Side-chain swaps in a minibinder against a type 11 methyltransferase

The target is methyltransferase type 11 from Oscillatoriales.

Target sequence: MLGVFEQKLNNAKPGLKEKVQLILGDMTAPPINRRKFCLIIFGGSQFLHLSTDEQRLSCLNNSRCLLADEGVIVISNSNLSQKSEYNRTEKSEQLNHEWILQAQGKWENGAYQENFKLIPTSQMQQEYLFGWRLYPVKDTHMKNLIESAGLRCVTLPSNLPMPQGRYIYICRNNI

Starting binder: LRFVVLVFSADEDEDEIEFLEAIIEYVLDEQLRRADDDDDDDEFEVEIDIVVSPPDPDNPNGVLSFALLIRVRKRR

Structure prediction before any mutation:
């Protein structure tokens, strides 16, 4: 994945170098000092892990403070009200091994919980249990949170290909 | 980056991945254009920070969540 991105960058500006760092911490309050960013992305359903408006506003405000001049924050928001409950079992190939994936999605107390179990077909591997809980945020409420955090929604000059089935917010500093 | 997003997000769509790649390209191209005053000899570095947070304490089996932060700087 990063290799394709590196190739595109090299074609656009020869001599450009890419450096990727993995930082363990809180994505809503990155432990990053003295650096400003031109682009901050909360992709997929990452923002929907936040369960309270206090967390959401803190995340947005901290991200705004990390923006460089003319920087943007991109937030993806799935419309969770369309998600159906399910329970399924299927084969999966991960990490060069065959697995059985058991997956379940259900609504609990206004949140959408997905649970997964990867069962190896070989005794050389261990089972993995994982899941996540997603908290819906309506489009109008998300826009209100963004404005409350000192940001504003914008459209970029190029008509970027917008995905279907979700809302994308492109935000600039409004302070 | 795309592989990390796919592993930690069961809800990724192909068109969202295409959008994210497109907006990253757009923003980086704009930043590199602004950094190119009259000095095409400058070397630039794109730093990509992936900030990963632990699962919500109320969901101990939850996966990590993350944000992607990107900046461009001169290497001098």
């Amino acid at each position: 994945m990063l290799g394709v991105f590196e190739q595109k960058l090299n074609n656009a500006k020869p001599g450009l170098k890419e450096k990727v760092q993995l930082i363990l911490g809180d994505m809503t309050a990155p432990p990053i000092n003295r650096r400003k960013f031109c682009l901050i992305i909360f992709g997929g359903s990452q923002f929907l892990h936040l369960s309270t408006d206090e967390q959401r506003l803190s995340c947005l405000n901290n991200s705004r403070c990390l923006l460089a001049d003319e920087g943007v924050i991109v937030i993806s928001n799935s419309n969770l009200s369309q998600k159906s409950e399910y329970n399924r079992t299927e084969k999966s190939e991960q990490l060069n091994h065959e697995w059985i994936l058991q997956a379940q999605g259900k609504w609990e107390n206004g949140a959408y919980q997905e649970n997964f179990k990867l069962i190896p077909t070989s005794q050389m591997q261990q089972e993995y249990l994982f899941g996540w809980r997603l908290y819906p945020v309506k489009d109008t409420h998300m826009k209100n949170l963004i404005e409350s955090a000192g940001l504003r929604c914008v459209t970029l000059p190029s008509n970027l290909p917008m995905p279907q089935g979700r809302y994308i917010y492109i935000c600039r500093n409004n302070i | 980056l795309r592989f990390v997003v796919l592993v930690f997000s069961a809800d990724e769509d192909e068109d969202e991945i295409e959008f994210l790649e497109a907006i990253i390209e757009y923003v980086l191209d704009e930043q590199l254009r602004r950094a190119d005053d009259d000095d095409d000899d400058d070397e630039f570095e794109v730093e990509i920070d992936i900030v990963v947070s632990p699962p919500d304490p109320d969901n101990p089996n939850g996966v990590l969540s993350f944000a992607l932060l990107i900046r461009v700087r001169k290497r001098r």

All structures and binding effects described here are computed predictions, not laboratory measurements.

1. When D11Y, I48V and V52S are applied to the binder, predicted binding weakens greatly. Originally, D11 forms a salt bridge with the target's R166, while I48 and V52, in the binder's first strand, rest against target residues F5, V20 and L22. The variant cannot be placed reliably, so its contacts offer no explanation. The starting design remains the incumbent.

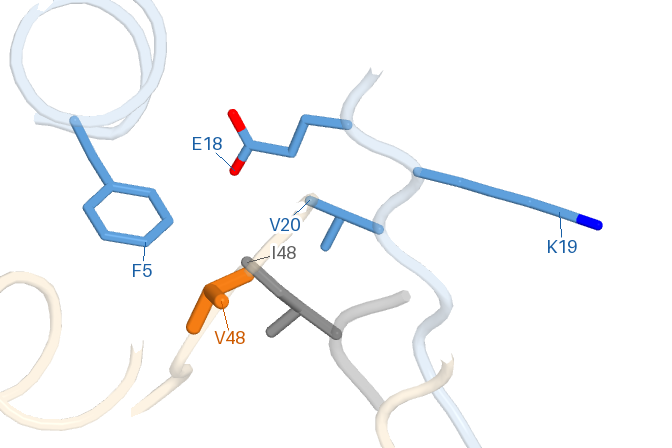
I48V near the target's F5, K19 and V20, with the variant overlaid on the earlier pose (old side chain gray, new orange, target residues blue). Each close-up shows one of several predicted models, with close polar atoms joined by dashes; only those that persist from model to model count as bonds in the text.

2. The swaps F3E, F44Y, V52S and F66T severely compromise predicted affinity. The binder shifts: position 52 loses the target's L22 and its backbone pairing with I23 and G25, and position 66, in the second strand, loses the target's Q46. Positions 3 and 44 contribute little before or after. Small polar side chains may anchor the two strands poorly.

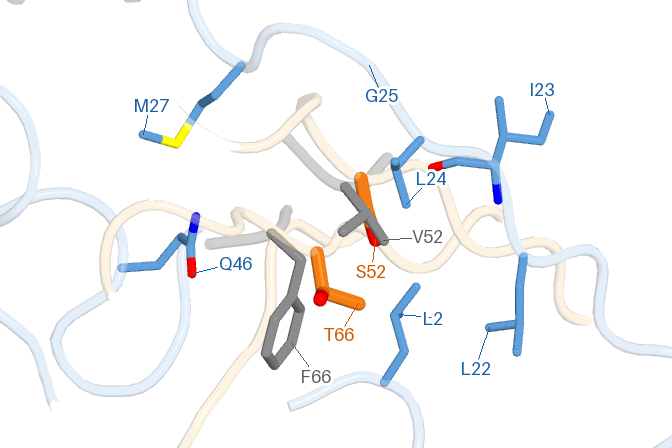
V52S and F66T with the target's L22, I23, G25 and Q46.

3. For modelled binding, N61R with V63P and L68I is beneficial. Both loop swaps give up backbone hydrogen bonds to the target's G131, but P63 lies against its H49 and W132. I68 preserves strand pairing with the target's I41. Proline may stiffen the loop and suit these ring-shaped neighbours, although its effect is not isolated. This variant becomes the incumbent.

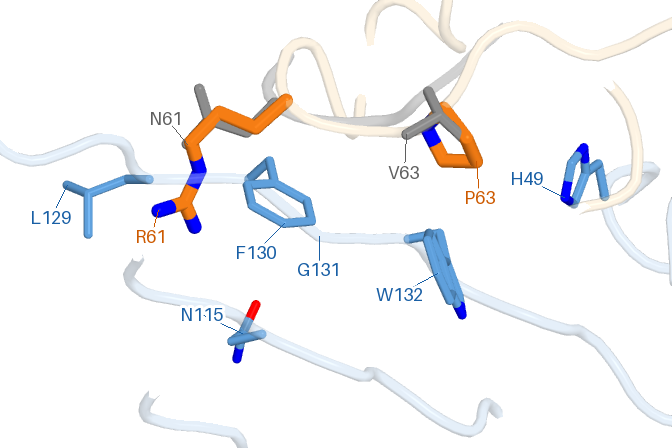
V63P and N61R near the target's H49, G131 and W132.

4. With L32I, I48V and L69F, predicted affinity rises. In the second strand, F69 keeps the leucine's contacts with the target's F37 and I40 and also reaches P30 and L66, plausibly filling this hydrophobic patch better. V48 retains its strand pairing, while I32, in the second helix, lets go of the target's L16. All three swaps are carried forward.

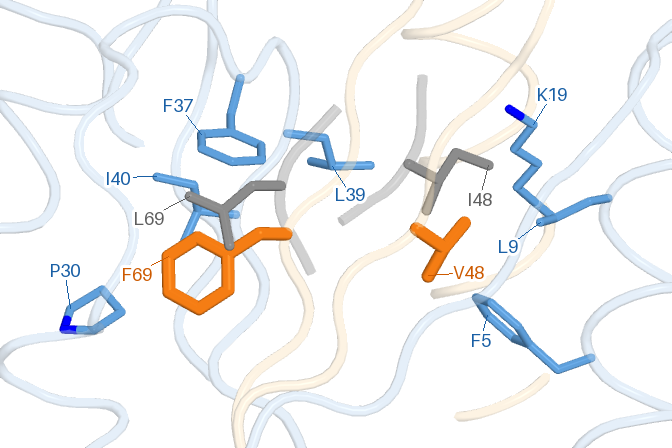
L69F and I48V with the target's F5, K19, P30, F37 and I40.

5. If the binder undergoes D11Y, V52S and S53P, the complex is expected to form less readily. Y11, in the first helix, loses the aspartate's hydrogen bonds to the target's S45 and Q46. S52 stays paired, but P53, lacking an amide hydrogen, no longer bonds to the target's G25. A frayed strand end may contribute. The incumbent stands.

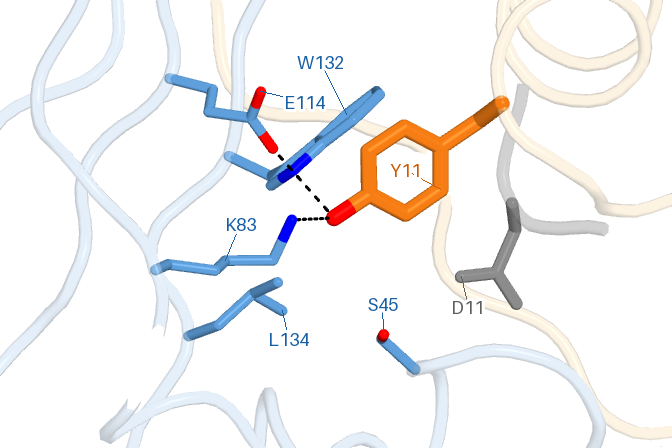
D11Y near the target's S45 and W132, with the old binder overlaid on the new pose.

6. When E16I, E21S and D49R are applied, binding should weaken. E16, in the second helix, bonds to the target's G44 and S76 and forms a salt bridge with R166; isoleucine can do none of this. R49 gains a hydrogen bond to the target's Q21 but brings positive charge near R35. Either change could be costly, whereas position 21 makes no lasting contact in either model.

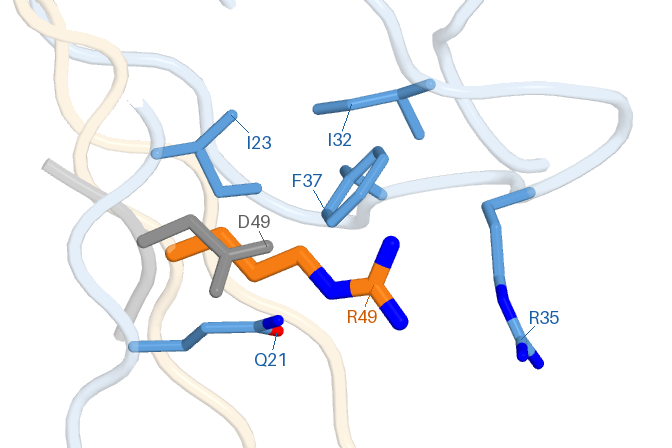
D49R among the target's Q21, I23, R35 and F37.

7. R2H, V51F and G62F lower predicted affinity. In the first strand, F51 leaves the target's G25 and spreads onto I23, P31 and I32, while F62 meets the target's F130. The binder's L64, however, loses its backbone bond to the target's G131, perhaps because replacing a flexible glycine disturbs the loop. Position 2 stays off the interface.

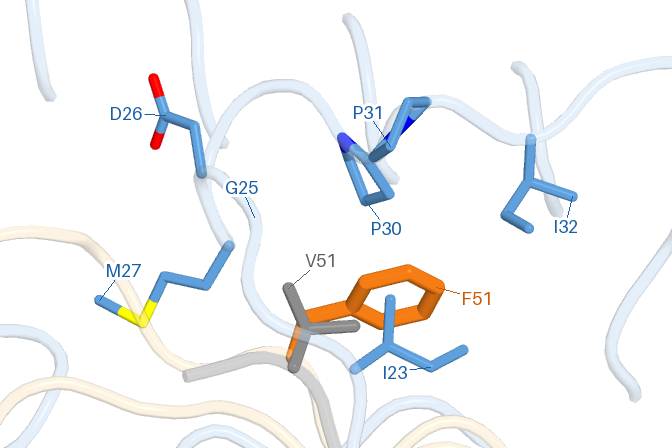
V51F beside the target's I23, G25, M27, P30 and I32.

8. For modelled binding, L1V with V48H and I50M is detrimental. H48 loses backbone pairing with the target's K19, and M50 keeps the target's L22 but no longer touches V20. Polar histidine and flexible methionine may hold this strand less well than β-branched side chains. Position 1 makes no lasting contact.

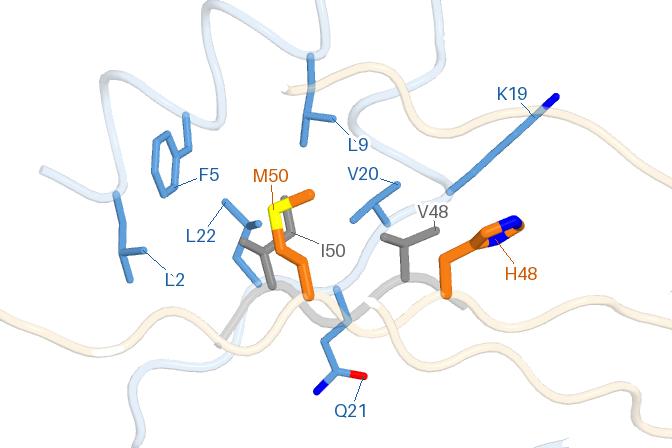
I50M and V48H along the target's K19, V20, Q21 and L22.

9. With V5L, D11F and V52S, predicted affinity falls sharply. F11 touches the target's W132 but cannot hydrogen-bond to S45 or Q46. S52 keeps its backbone pairing, and L5 stays clear of the target. These contacts hardly explain so large a drop, though V52S has now appeared repeatedly in poorer variants.

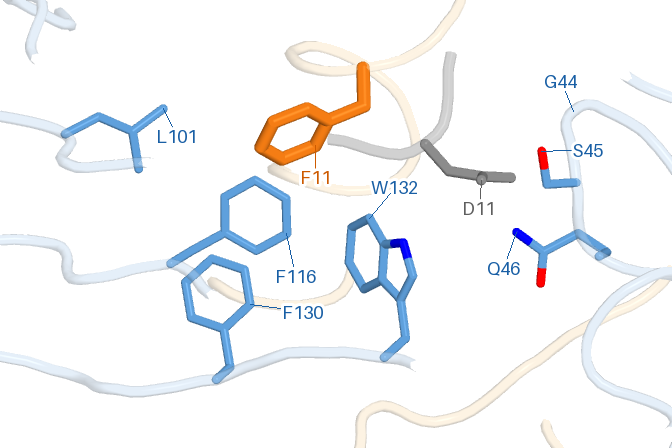
D11F near the target's S45, Q46 and W132.

10. If the binder undergoes V46E, D49Q and I50W, the complex should form less readily. Q49 gains a hydrogen bond to the target's Q21, and W50 reaches its F5. However, E46 loses pairing with the target's K17 and K19, and the binder's V48 also releases K19. The strand appears to peel away at this end, which may outweigh the additions.

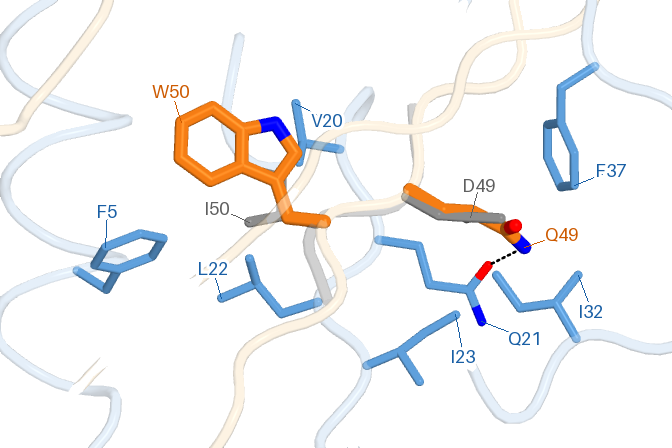
I50W and D49Q with the target's F5, V20, Q21 and L22.

11. When F3L, L64F and R71I are applied, modelled binding weakens. Position 3, in the first helix, loses the target's Y128. F64 trades a backbone bond with the target's G131 for contact with M1, and I71 only grazes the target's F37, against which arginine rested. Several small losses may add up.

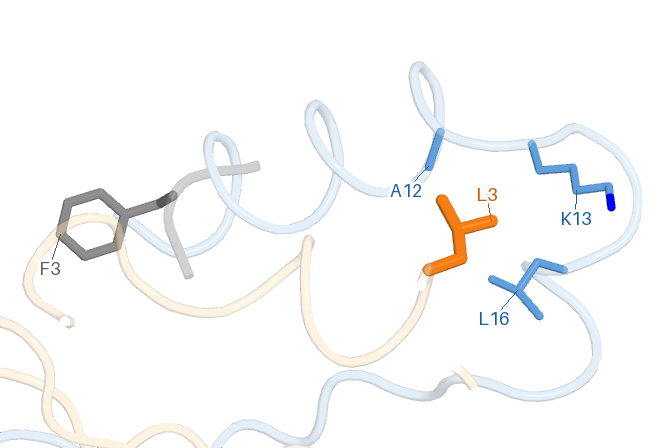
F3L near the target's A12, K13 and L16, with the old binder overlaid on the new pose.

12. E16D, F19E, I50W and F66T greatly compromise predicted affinity. In the incumbent's second helix, F19 nestles among the target's V74, L160 to P163 and I168, a nonpolar pocket that would probably suit glutamate badly. The variant has no dependable placement, however, and the other swaps also alter interface residues, so the cause is unresolved.

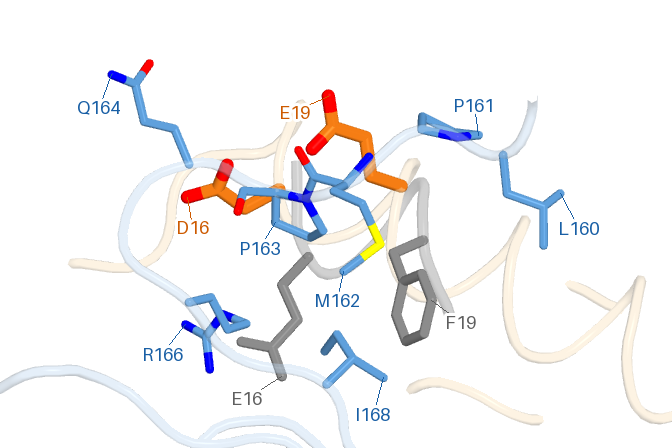
F19E and E16D near the target's P161, M162, P163, R166 and I168.

13. For modelled binding, V51I with I68L and F69L is about neutral. I51 adds contact with the target's I23, L68 stays paired with its I41, and L69 gives up its L66. These conservative swaps may each matter little or may offset one another. The incumbent is retained.

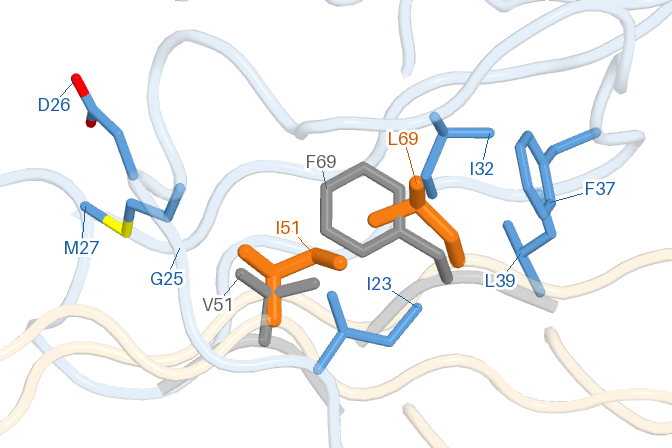
V51I and F69L with the target's I23, M27 and F37.

14. With L1M, D11Y, I24L and S65P, predicted affinity rises. L24, in the second helix, keeps the target's L39 and exchanges I41 for F5. P65 holds the target's M27 and H49, possibly stiffening the loop, where the binder's N59 now bonds to the target's Q113. Neither M1 nor Y11 makes lasting contact, so the aspartate's hydrogen bonds appear dispensable here. This variant becomes the incumbent.

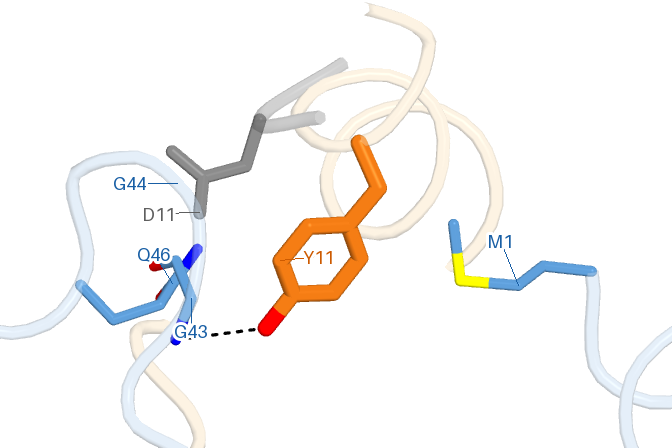
D11Y near the target's G44 and Q46, with the old binder overlaid on the new pose.

15. If the binder undergoes E16D, F44Y and F66T, the complex is expected to form far less readily. D16 keeps the salt bridge to the target's R166 but, probably because it is shorter, misses G44 and S76. Y44 loses pairing with the target's K17. T66 retains the backbone bond to the target's Q46 without the ring's packing.

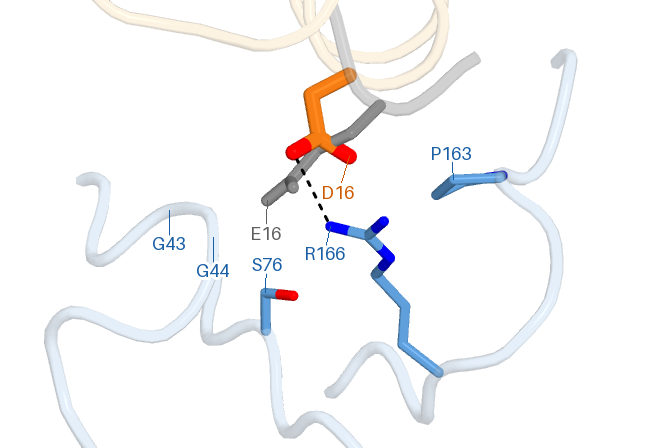
E16D with the target's G44, S76 and R166.

16. When D15E, Q31E and F66T are applied, binding should weaken. In the second helix, E15 preserves contact with the target's P163 and Q164, and E31 with its C38. Among the swapped residues only T66 loses a contact, the packing against the target's Q46, which again suggests that the ring matters.

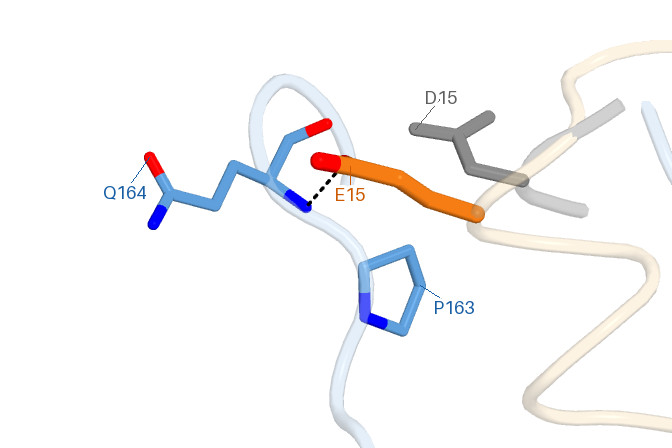
D15E beside the target's P163 and Q164.

17. Y26L, V51E, V52F and I70V severely compromise predicted affinity. L26, in the second helix, only brushes the target's L156 and P157, which tyrosine covered. E51 places a charge against the target's nonpolar M27 and P30. Both changes may outweigh the new contacts of F52 with the target's L2 and D26. V70 keeps the isoleucine's contacts.

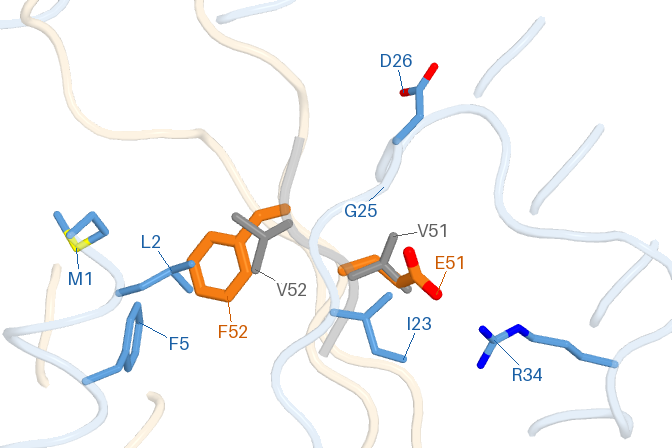
V52F and V51E near the target's L2, I23, G25 and D26.

18. For modelled binding, E21D with F66S, A67V and R75K is detrimental. The shorter D21 loses a salt bridge to the target's K8, S66 loses packing against its Q46, and K75, in the binder's tail, leaves its K17. V67 touches the target's M27 and F42 just as alanine does. Reduced side-chain reach is a plausible common cause.

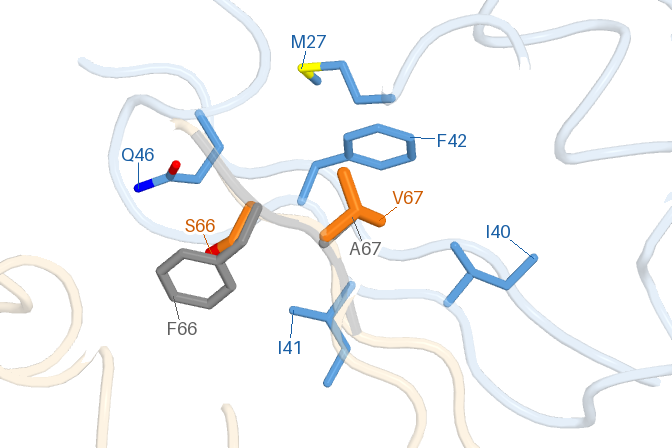
A67V and F66S with the target's M27, F42 and Q46.

The best design is variant 14, which carries L1M, D11Y, I24L, L32I, I48V, N61R, V63P, S65P, L68I and L69F. It is predicted to bind far better than the starting design, with a confidently modelled interface.

Final binder: MRFVVLVFSAYEDEDEIEFLEAILEYVLDEQIRRADDDDDDDEFEVEVDIVVSPPDPDNPRGPLPFAIFIRVRKRR

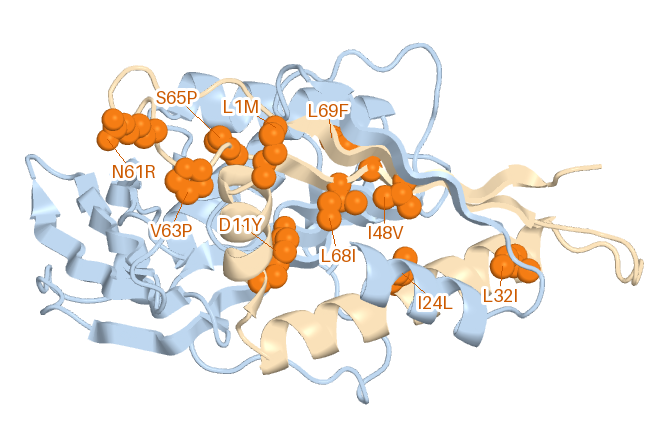
The final complex, with the target pale blue, the binder pale orange and side chains that differ from the start as orange spheres.

The predictions favor a binder that pairs one strand with the target's K17 to G25 and another with its C38 to I41. They favor medium-sized hydrophobic residues at binder positions 46, 48 and 50 to 52, phenylalanine at 66, and phenylalanine or leucine at 69. In the second helix they favor a full-length glutamate at 16 to reach the target's G44, S76 and R166, aromatic rings at 19 and 26, and aliphatic side chains at 23, 24 and 27. Prolines at 63 and 65 appear to suit the loop facing the target's H49 and W132, and position 11 need not be acidic.

The predictions disfavor serine at 52, small polar residues at 66, shortening or neutralising E16, and charge at 19, 46 or 51. Extra contacts from bulky side chains do not by themselves improve modelled binding. Because every variant combines several swaps, these preferences remain inferences.